# A two-helix minibinder against an ESX-1 secretion-associated protein

The target was an ESX-1 secretion-associated protein from an Actinomycetes bacterium, possibly a single domain of it. All structures and effects on binding here are computed estimates, presumably reasonable but not measured.

Target sequence: MPITSRPGDDLRGRAHQLRRTAGAIDDSGADGLYRRAGVDTWMGPTAARCLDELTTARRQLHEAAEALRRTARQLDQRADQADALTRLTTARGLPT

Starting binder, 76 residues: MSIEEKLKSYKKFQKRFIKDAKKEIKEYSKAIENKEIDEAFKKAKGFIRYLGYLVGDAKSIIKSADELLKELKKLK

Predicted complex (target, then binder):
Amino acid sequence: MPITSRPGDDLRGRAHQLRRTAGAIDDSGADGLYRRAGVDTWMGPTAARCLDELTTARRQLHEAAEALRRTARQLDQRADQADALTRLTTARGLPT
Amino acid sequence: MSIEEKLKSYKKFQKRFIKDAKKEIKEYSKAIENKEIDEAFKKAKGFIRYLGYLVGDAKSIIKSADELLKELKKLK
């Protein structure tokens, strides 16, 4: 961390990367295939199985993106806690 | 493997996946237009397989992020 002086900046950098990954997961293209499937085209047992598998994959990707965002929020909270500790020690004249 | 290394690997794999997936979506659409239903399902299955790879990699990243949070709690 040679360019940062705040103790929380490393954690904020990791939170940013997790949010970028969550956005990339949202852009996976699964919705494009789902929209093109069409009700009449996806009839029958083979089509129903493909739709179930696609729906499952879409849900798992959405859940992964949301889990990453929750972790990013927790990392931000820990970063704020670290910065607050530094402000407290600086206000008391203690070395950081 | 560090979370940063996993993120770099994920982005590299995703870039290749998106390129291949766009091709598969075009071929799926063409098969539907030509009423080649079996070929359309073959392309849909391939696309779903690629999505499965991304899900697996995303779960690995989540696991590493959870381990980081556990380590930070121990340091308090």

The binder laid two helices along a largely helical target. Helix 1 ran from target Q17 and T21 toward R36, T41 and W42, with binder Y28 nestled among L33, R36, A37 and W42. Helix 2 ran back, presenting mostly nonpolar side chains to target L54, L61, L68 and L75. Each step changed the incumbent, the best design so far, and was compared with it. Swaps always name binder residues.

## The two ends of the interface

Step 1, I32N/K73T, underperformed in silico. Binder I32 at the end of helix 1 had packed on target T41, while K73, late in helix 2, had grazed target R78. The variant could not be placed reliably. Asparagine may have supplied too little nonpolar surface, but the swaps were not separated.

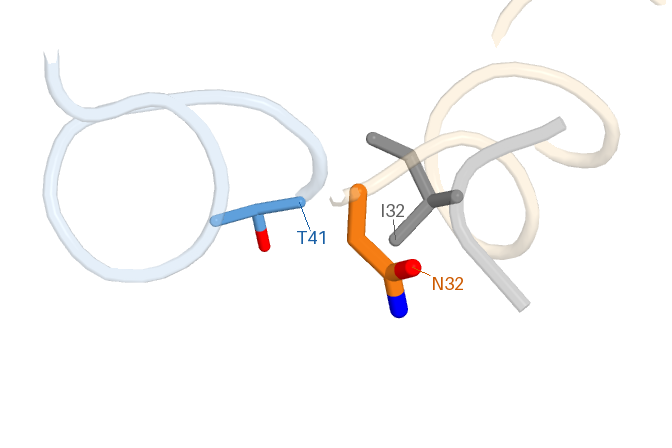
I32N beside target T41, with the old side chain gray, the new one orange and target residues blue. Throughout, dashed lines are the polar contacts of just the one model drawn; only those that persist from model to model count as bonds in the text.

Step 2, I32Y/K73R, also ranked lower, and its binding mode was uncertain. Tyrosine brought a bulky ring to the position facing target T41, and arginine kept a positive charge near target R78. Either could have been a poor match.

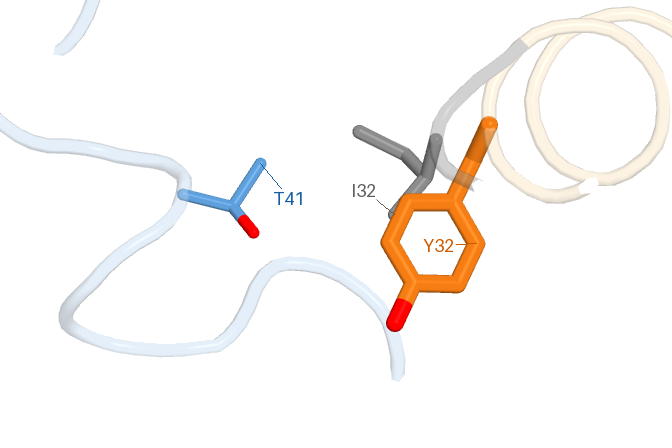
I32Y near target T41, overlaid on the earlier pose.

Step 3, I3V/L72I, was a predicted loss. Binder I3 had only brushed target R14 and L18, whereas L72 had packed on target L11 and made a backbone hydrogen bond to R78. No dependable pose emerged. Branching near the backbone makes isoleucine less suited to a helix than leucine, which may have contributed.

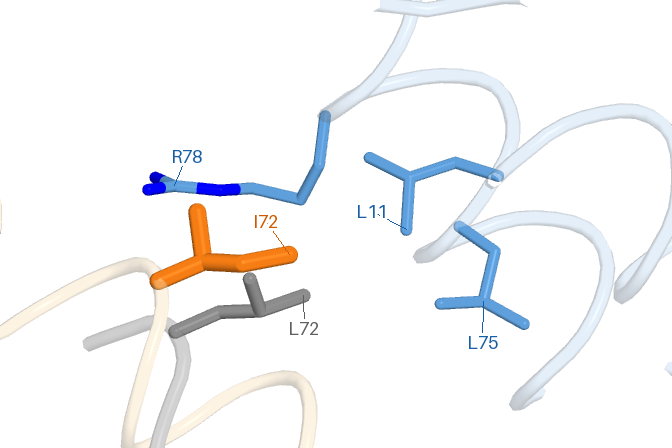
L72I with target L11, L75 and R78.

Step 4, Y28L/L69I, was computed to be unfavorable and left the docking unresolved. Binder Y28 had combined broad packing with a hydrogen bond to target W42, and leucine has neither its ring nor its hydroxyl. The other swap reshaped the helix 2 side chain lying against target T71, Q74 and L75.

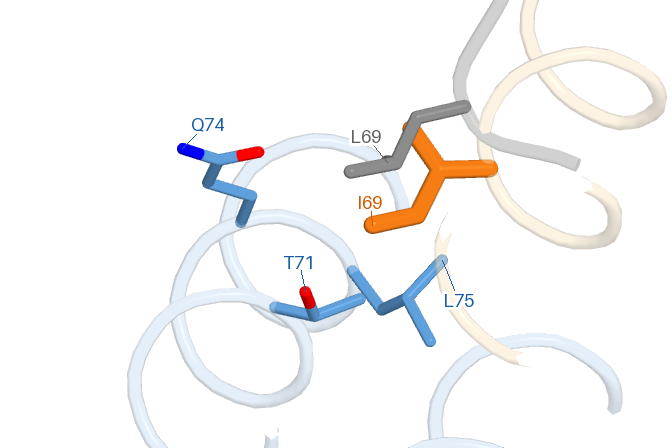
L69I near target T71, Q74 and L75, overlaid on the earlier pose.

## Helix 2 and the W42 patch

Step 5, I61V, was predicted to weaken binding. Binder I61 had made only glancing contact with target L18, T21 and L68, yet removing one methyl group left no trustworthy pose. Such light contacts do not fully explain the result.

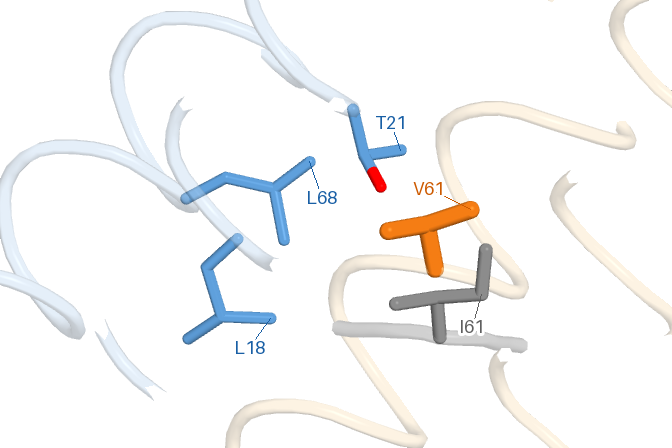
I61V near target L18, T21 and L68, overlaid on the earlier pose.

Step 6, Y28L/A44S, ranked below the incumbent, with no settled placement. Binder Y28 and A44 had both packed on target W42 from opposite helices. Removing the ring while adding a polar serine plausibly spoiled that nonpolar cluster.

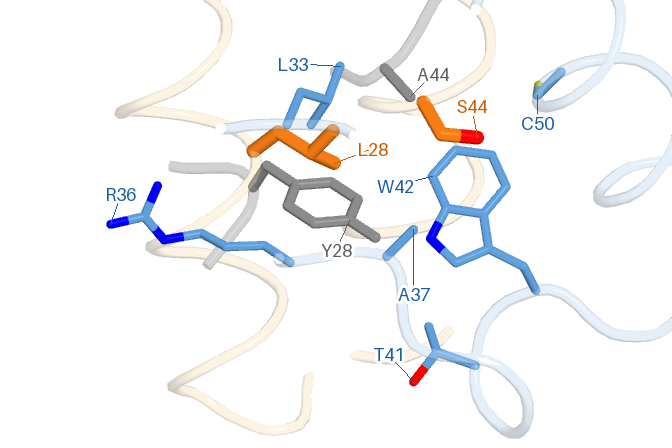
Y28L/A44S near target L33, R36, A37 and W42, overlaid on the earlier pose.

Step 7, L51A/L69I, was a large predicted gain and became the incumbent. In mid-helix 2, binder L51 had packed on target A30 and A57, while the smaller alanine met L61 instead. Binder I69 kept target Q74 and L75 and exchanged T71 for R78.

Helix 1 shifted its contacts too. Binder L7 left target Q17 and T21, and Y10 left T21, while binder Q14, I18 and I25 gained target T21, A24 and G29, respectively. Less bulk at position 51 may have let the whole binder reseat. Neither swap was tried alone, however, and L69I had also been part of the loss in step 4.

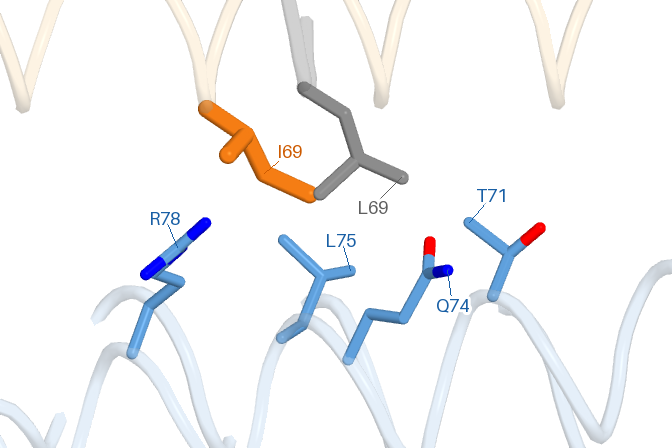
L69I with target T71, Q74, L75 and R78.

Step 8, Y28D, underperformed heavily in silico. In the incumbent, binder Y28 packed on target L33, A37 and W42 and hydrogen-bonded to the A37 backbone. The aspartate variant had no credible pose. A short, charged side chain cannot cover that surface, and together with both Y28L variants this suggested that the ring mattered.

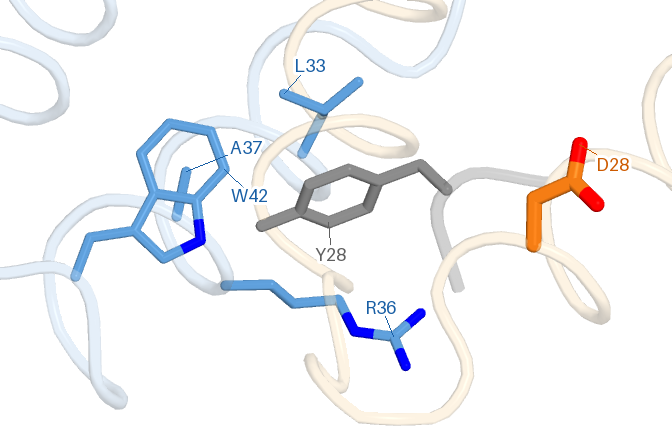
Y28D near target L33, R36, A37 and W42, overlaid on the earlier pose.

## The C-terminal region and the central face

Step 9, K26E/L72N, outperformed the incumbent in silico and was carried forward. Binder position 26 in helix 1 had no persistent target contact as either residue, and N72 packed on target L11 as leucine had. These contacts do not explain the gain. Less positive charge might suit an arginine-rich target, and an amide might suit the edge near target R78, but neither effect was isolated.

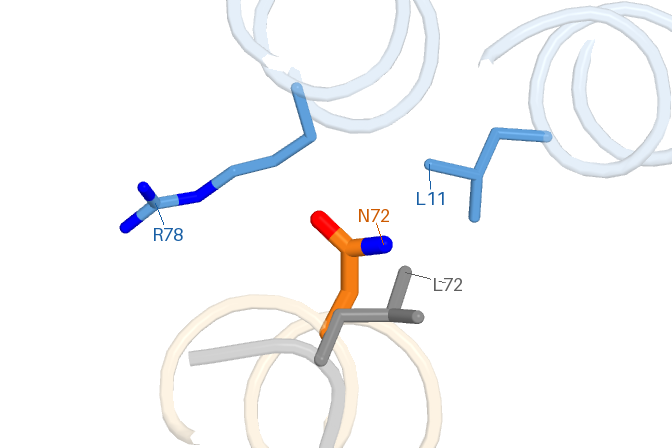
L72N with target L11 and R78.

Step 10, A65R/K73R, was a large predicted loss, with no clear docking. Binder A65 in helix 2 had lightly touched target L18, T71 and L75, a mostly nonpolar site where a long, charged arginine probably fit badly. Binder K73 had lain against target R78, and its replacement retained the same potentially repulsive charge.

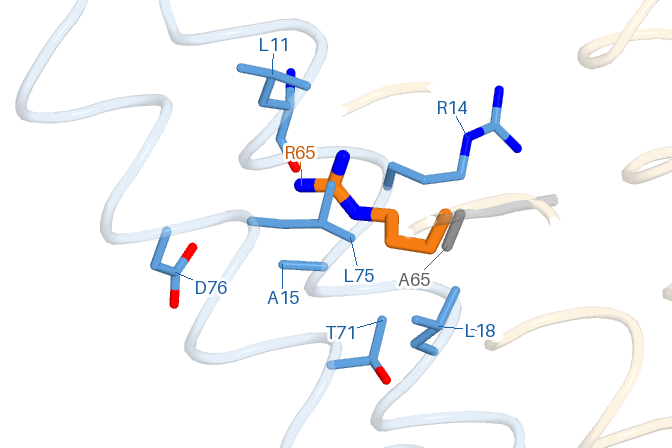
A65R near target L11, R14, L18, T71 and L75, overlaid on the earlier pose.

Step 11, A44L/I69F, ranked far lower. Binder A44 had skimmed target L33, W42 and C50, and I69 had packed on target Q74, L75 and R78. Both side chains grew and the pose became uncertain, which suggests crowding at one site or both.

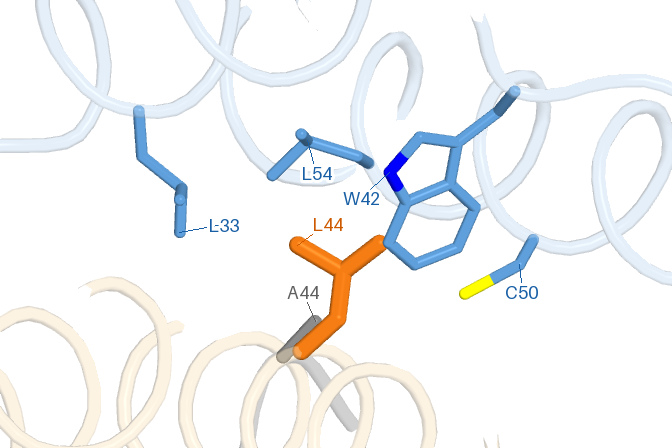
A44L with target L33, W42, C50 and L54.

Step 12, I18F/I61Y, was computed to be strongly unfavorable and gave no reliable complex. Binder I18 had rested on target A24, and I61 by then packed on target L18 and L68. Aromatic rings may have been too large for these contacts between helices. Alongside I61V, this hinted at a narrow size preference at position 61.

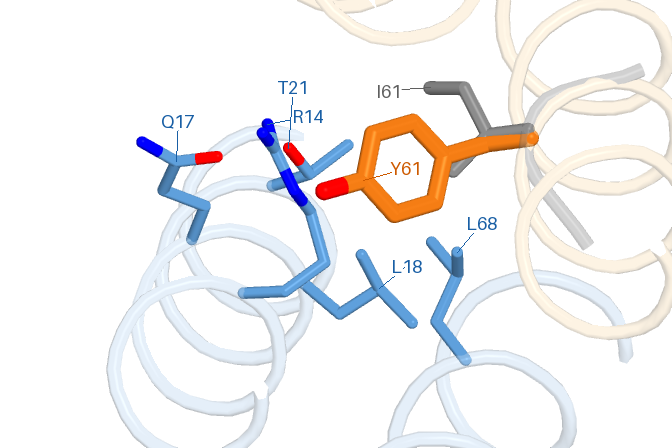
I61Y near target L18, T21 and L68, overlaid on the earlier pose.

Step 13, I25K/F47Y, was predicted to weaken binding greatly. Binder K25 replaced packing on target G29 with a hydrogen bond to its backbone. Binder F47 had packed on target S28, A30, L33, L54 and L61; tyrosine hydrogen-bonded to the S28 and A30 backbone and packed on S28, G29 and A30, but lost all three leucines. Binder I37 gained target W42, while binder S29 lost its hydrogen bond to target R36. The new polar contacts apparently did not repay the lost packing.

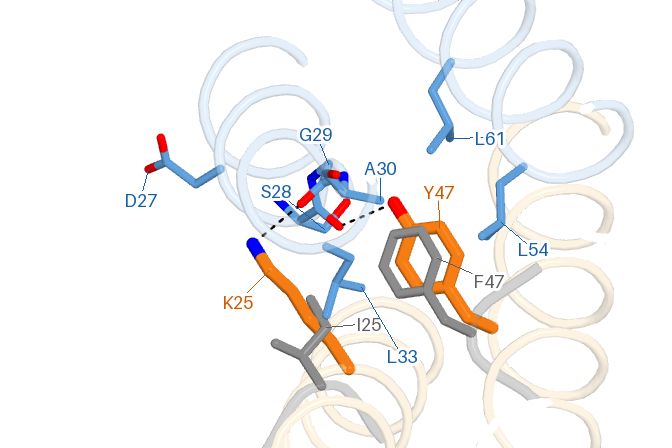
F47Y/I25K with target S28, G29, A30, L33, L54 and L61.

## The rim and the start of helix 2

Step 14, S29A/K76S, ranked about level and was not kept. Binder position 29 traded a hydrogen bond to target R36 for packing on it. At the binder's tail, serine replaced a like-charge encounter with target R78 with a hydrogen bond, and binder F47 lost target S28. These changes may have canceled, or each may have mattered little.

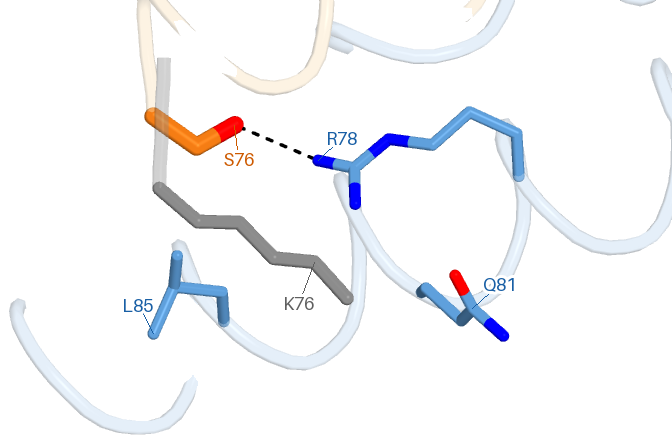
K76S with target R78, Q81 and L85.

Step 15, A44E/L68T, fell far below the incumbent in silico and could not be positioned with any certainty. Glutamate put a charge at the site facing target L33, W42 and C50, and threonine shortened the binder leucine that had packed on target L11. Every replacement of A44 had accompanied a loss, though always with a second swap.

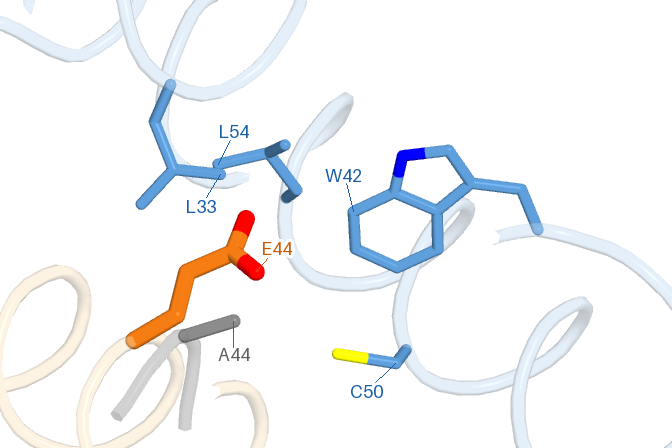
A44E near target L33, W42, C50 and L54, overlaid on the earlier pose.

Step 16, A21L/F41Y, brought a large predicted loss and an indeterminate pose. Binder A21 had no lasting target contact, whereas F41 had packed on target T41, W42 and A47. The added hydroxyl may have been unwelcome there, or leucine may have disturbed the binder's own packing.

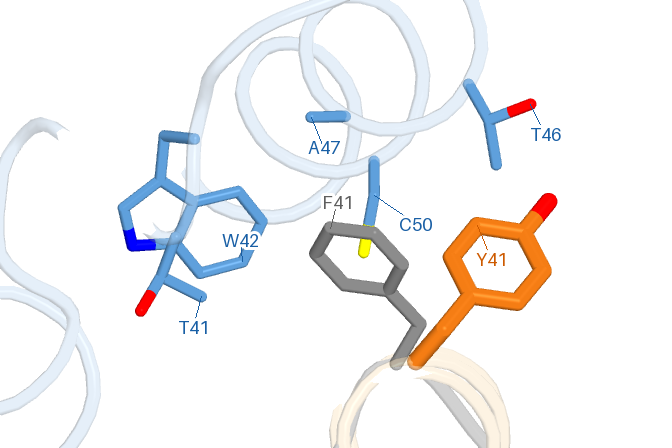
F41Y near target T41, W42, A47 and C50, overlaid on the earlier pose.

## Helix 1 and the tail

Step 17, K8D, was predicted to strengthen binding and became the incumbent. Binder K8 had made no regular target contact, but aspartate formed a salt bridge with target R14. Binder E4 gained a backbone hydrogen bond to that arginine and S29 gained packing on target R36, while binder K45 lost target C50. This lone swap suggested that R14 rewards a nearby negative charge.

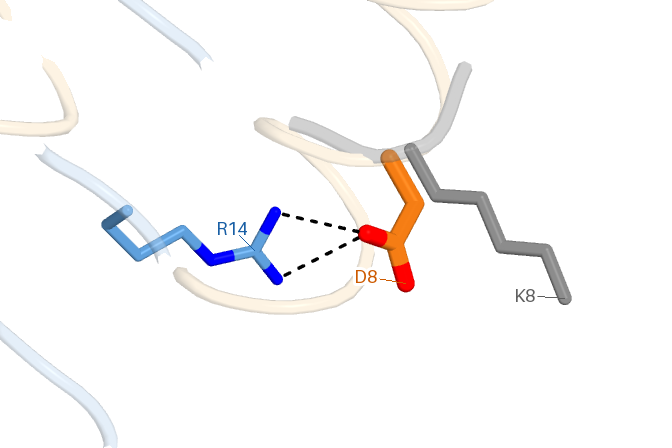
K8D with target R14.

Step 18, I25N, was computed to be roughly neutral and was set aside. Asparagine preserved the packing on target G29 and L33 and added a hydrogen bond to the G29 backbone, while binder S29 lost its packing on target R36. Position 25 evidently tolerated a compact polar residue.

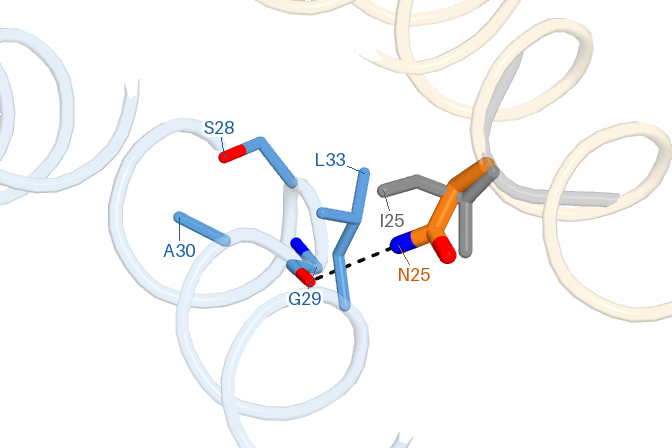
I25N with target S28, G29, A30 and L33.

Step 19, L75R, left the ranking essentially unchanged and was not adopted. Neither side chain at this position in the binder's tail engaged the target consistently. Binder I18, K45 and K76 gained target S28, C50 and L85, respectively, while binder E4 lost its salt bridge with target R14, changes that may have offset one another.

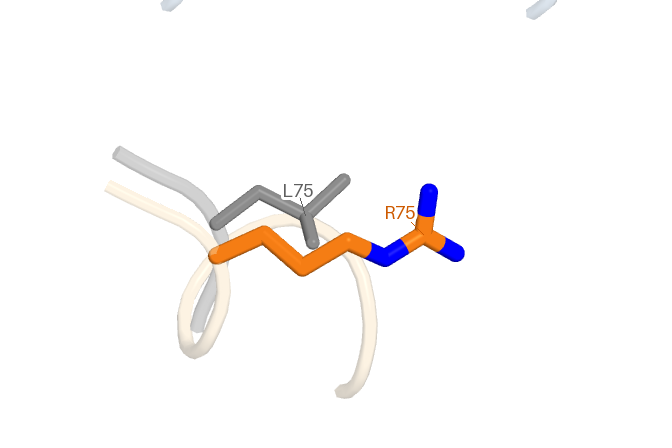
L75R, with no target residue close enough to be drawn.

## What the target wants

The best design was the incumbent from step 17, carrying K8D/K26E/L51A/L69I/L72N. It ranked far above the start, and its interface was predicted with confidence.

Final binder: MSIEEKLDSYKKFQKRFIKDAKKEIEEYSKAIENKEIDEAFKKAKGFIRYAGYLVGDAKSIIKSADELIKENKKLK

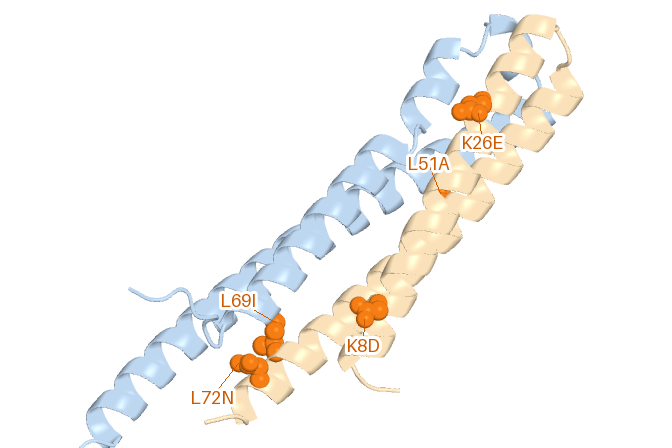
The final complex, with the target pale blue, the binder pale orange and side chains that differ from the start as orange spheres.

The predictions favored a nonpolar face with closely fitted side chains. Aromatics at binder Y28 and F41 covered the patch around target W42, and F47 reached target L33, L54 and L61. Binder I48, V55, I61 and I62 continued the strip along target L54, L61, L18 and L68, with the clearest evidence for keeping Y28 and I61. Alanine at 51 and isoleucine at 69 were favored as a pair, and the small alanines at 44 and 65 appeared worth preserving.

At the edges, the predictions favored partners for the target's arginines, above all an acid at binder position 8 for R14. In the final model binder E4 also paired with target R14, and binder S29 and N72 hydrogen-bonded to target R36 and R78, respectively. Binder positions 25, 29, 75 and 76 tolerated some change.

The changes to avoid, on this computed evidence, were removing the ring at 28, shortening I61, adding bulk or charge within the packed face, and trading broad nonpolar contact for hydrogen bonds. The last two warnings rest mainly on paired swaps, so their assignment to individual positions remains tentative.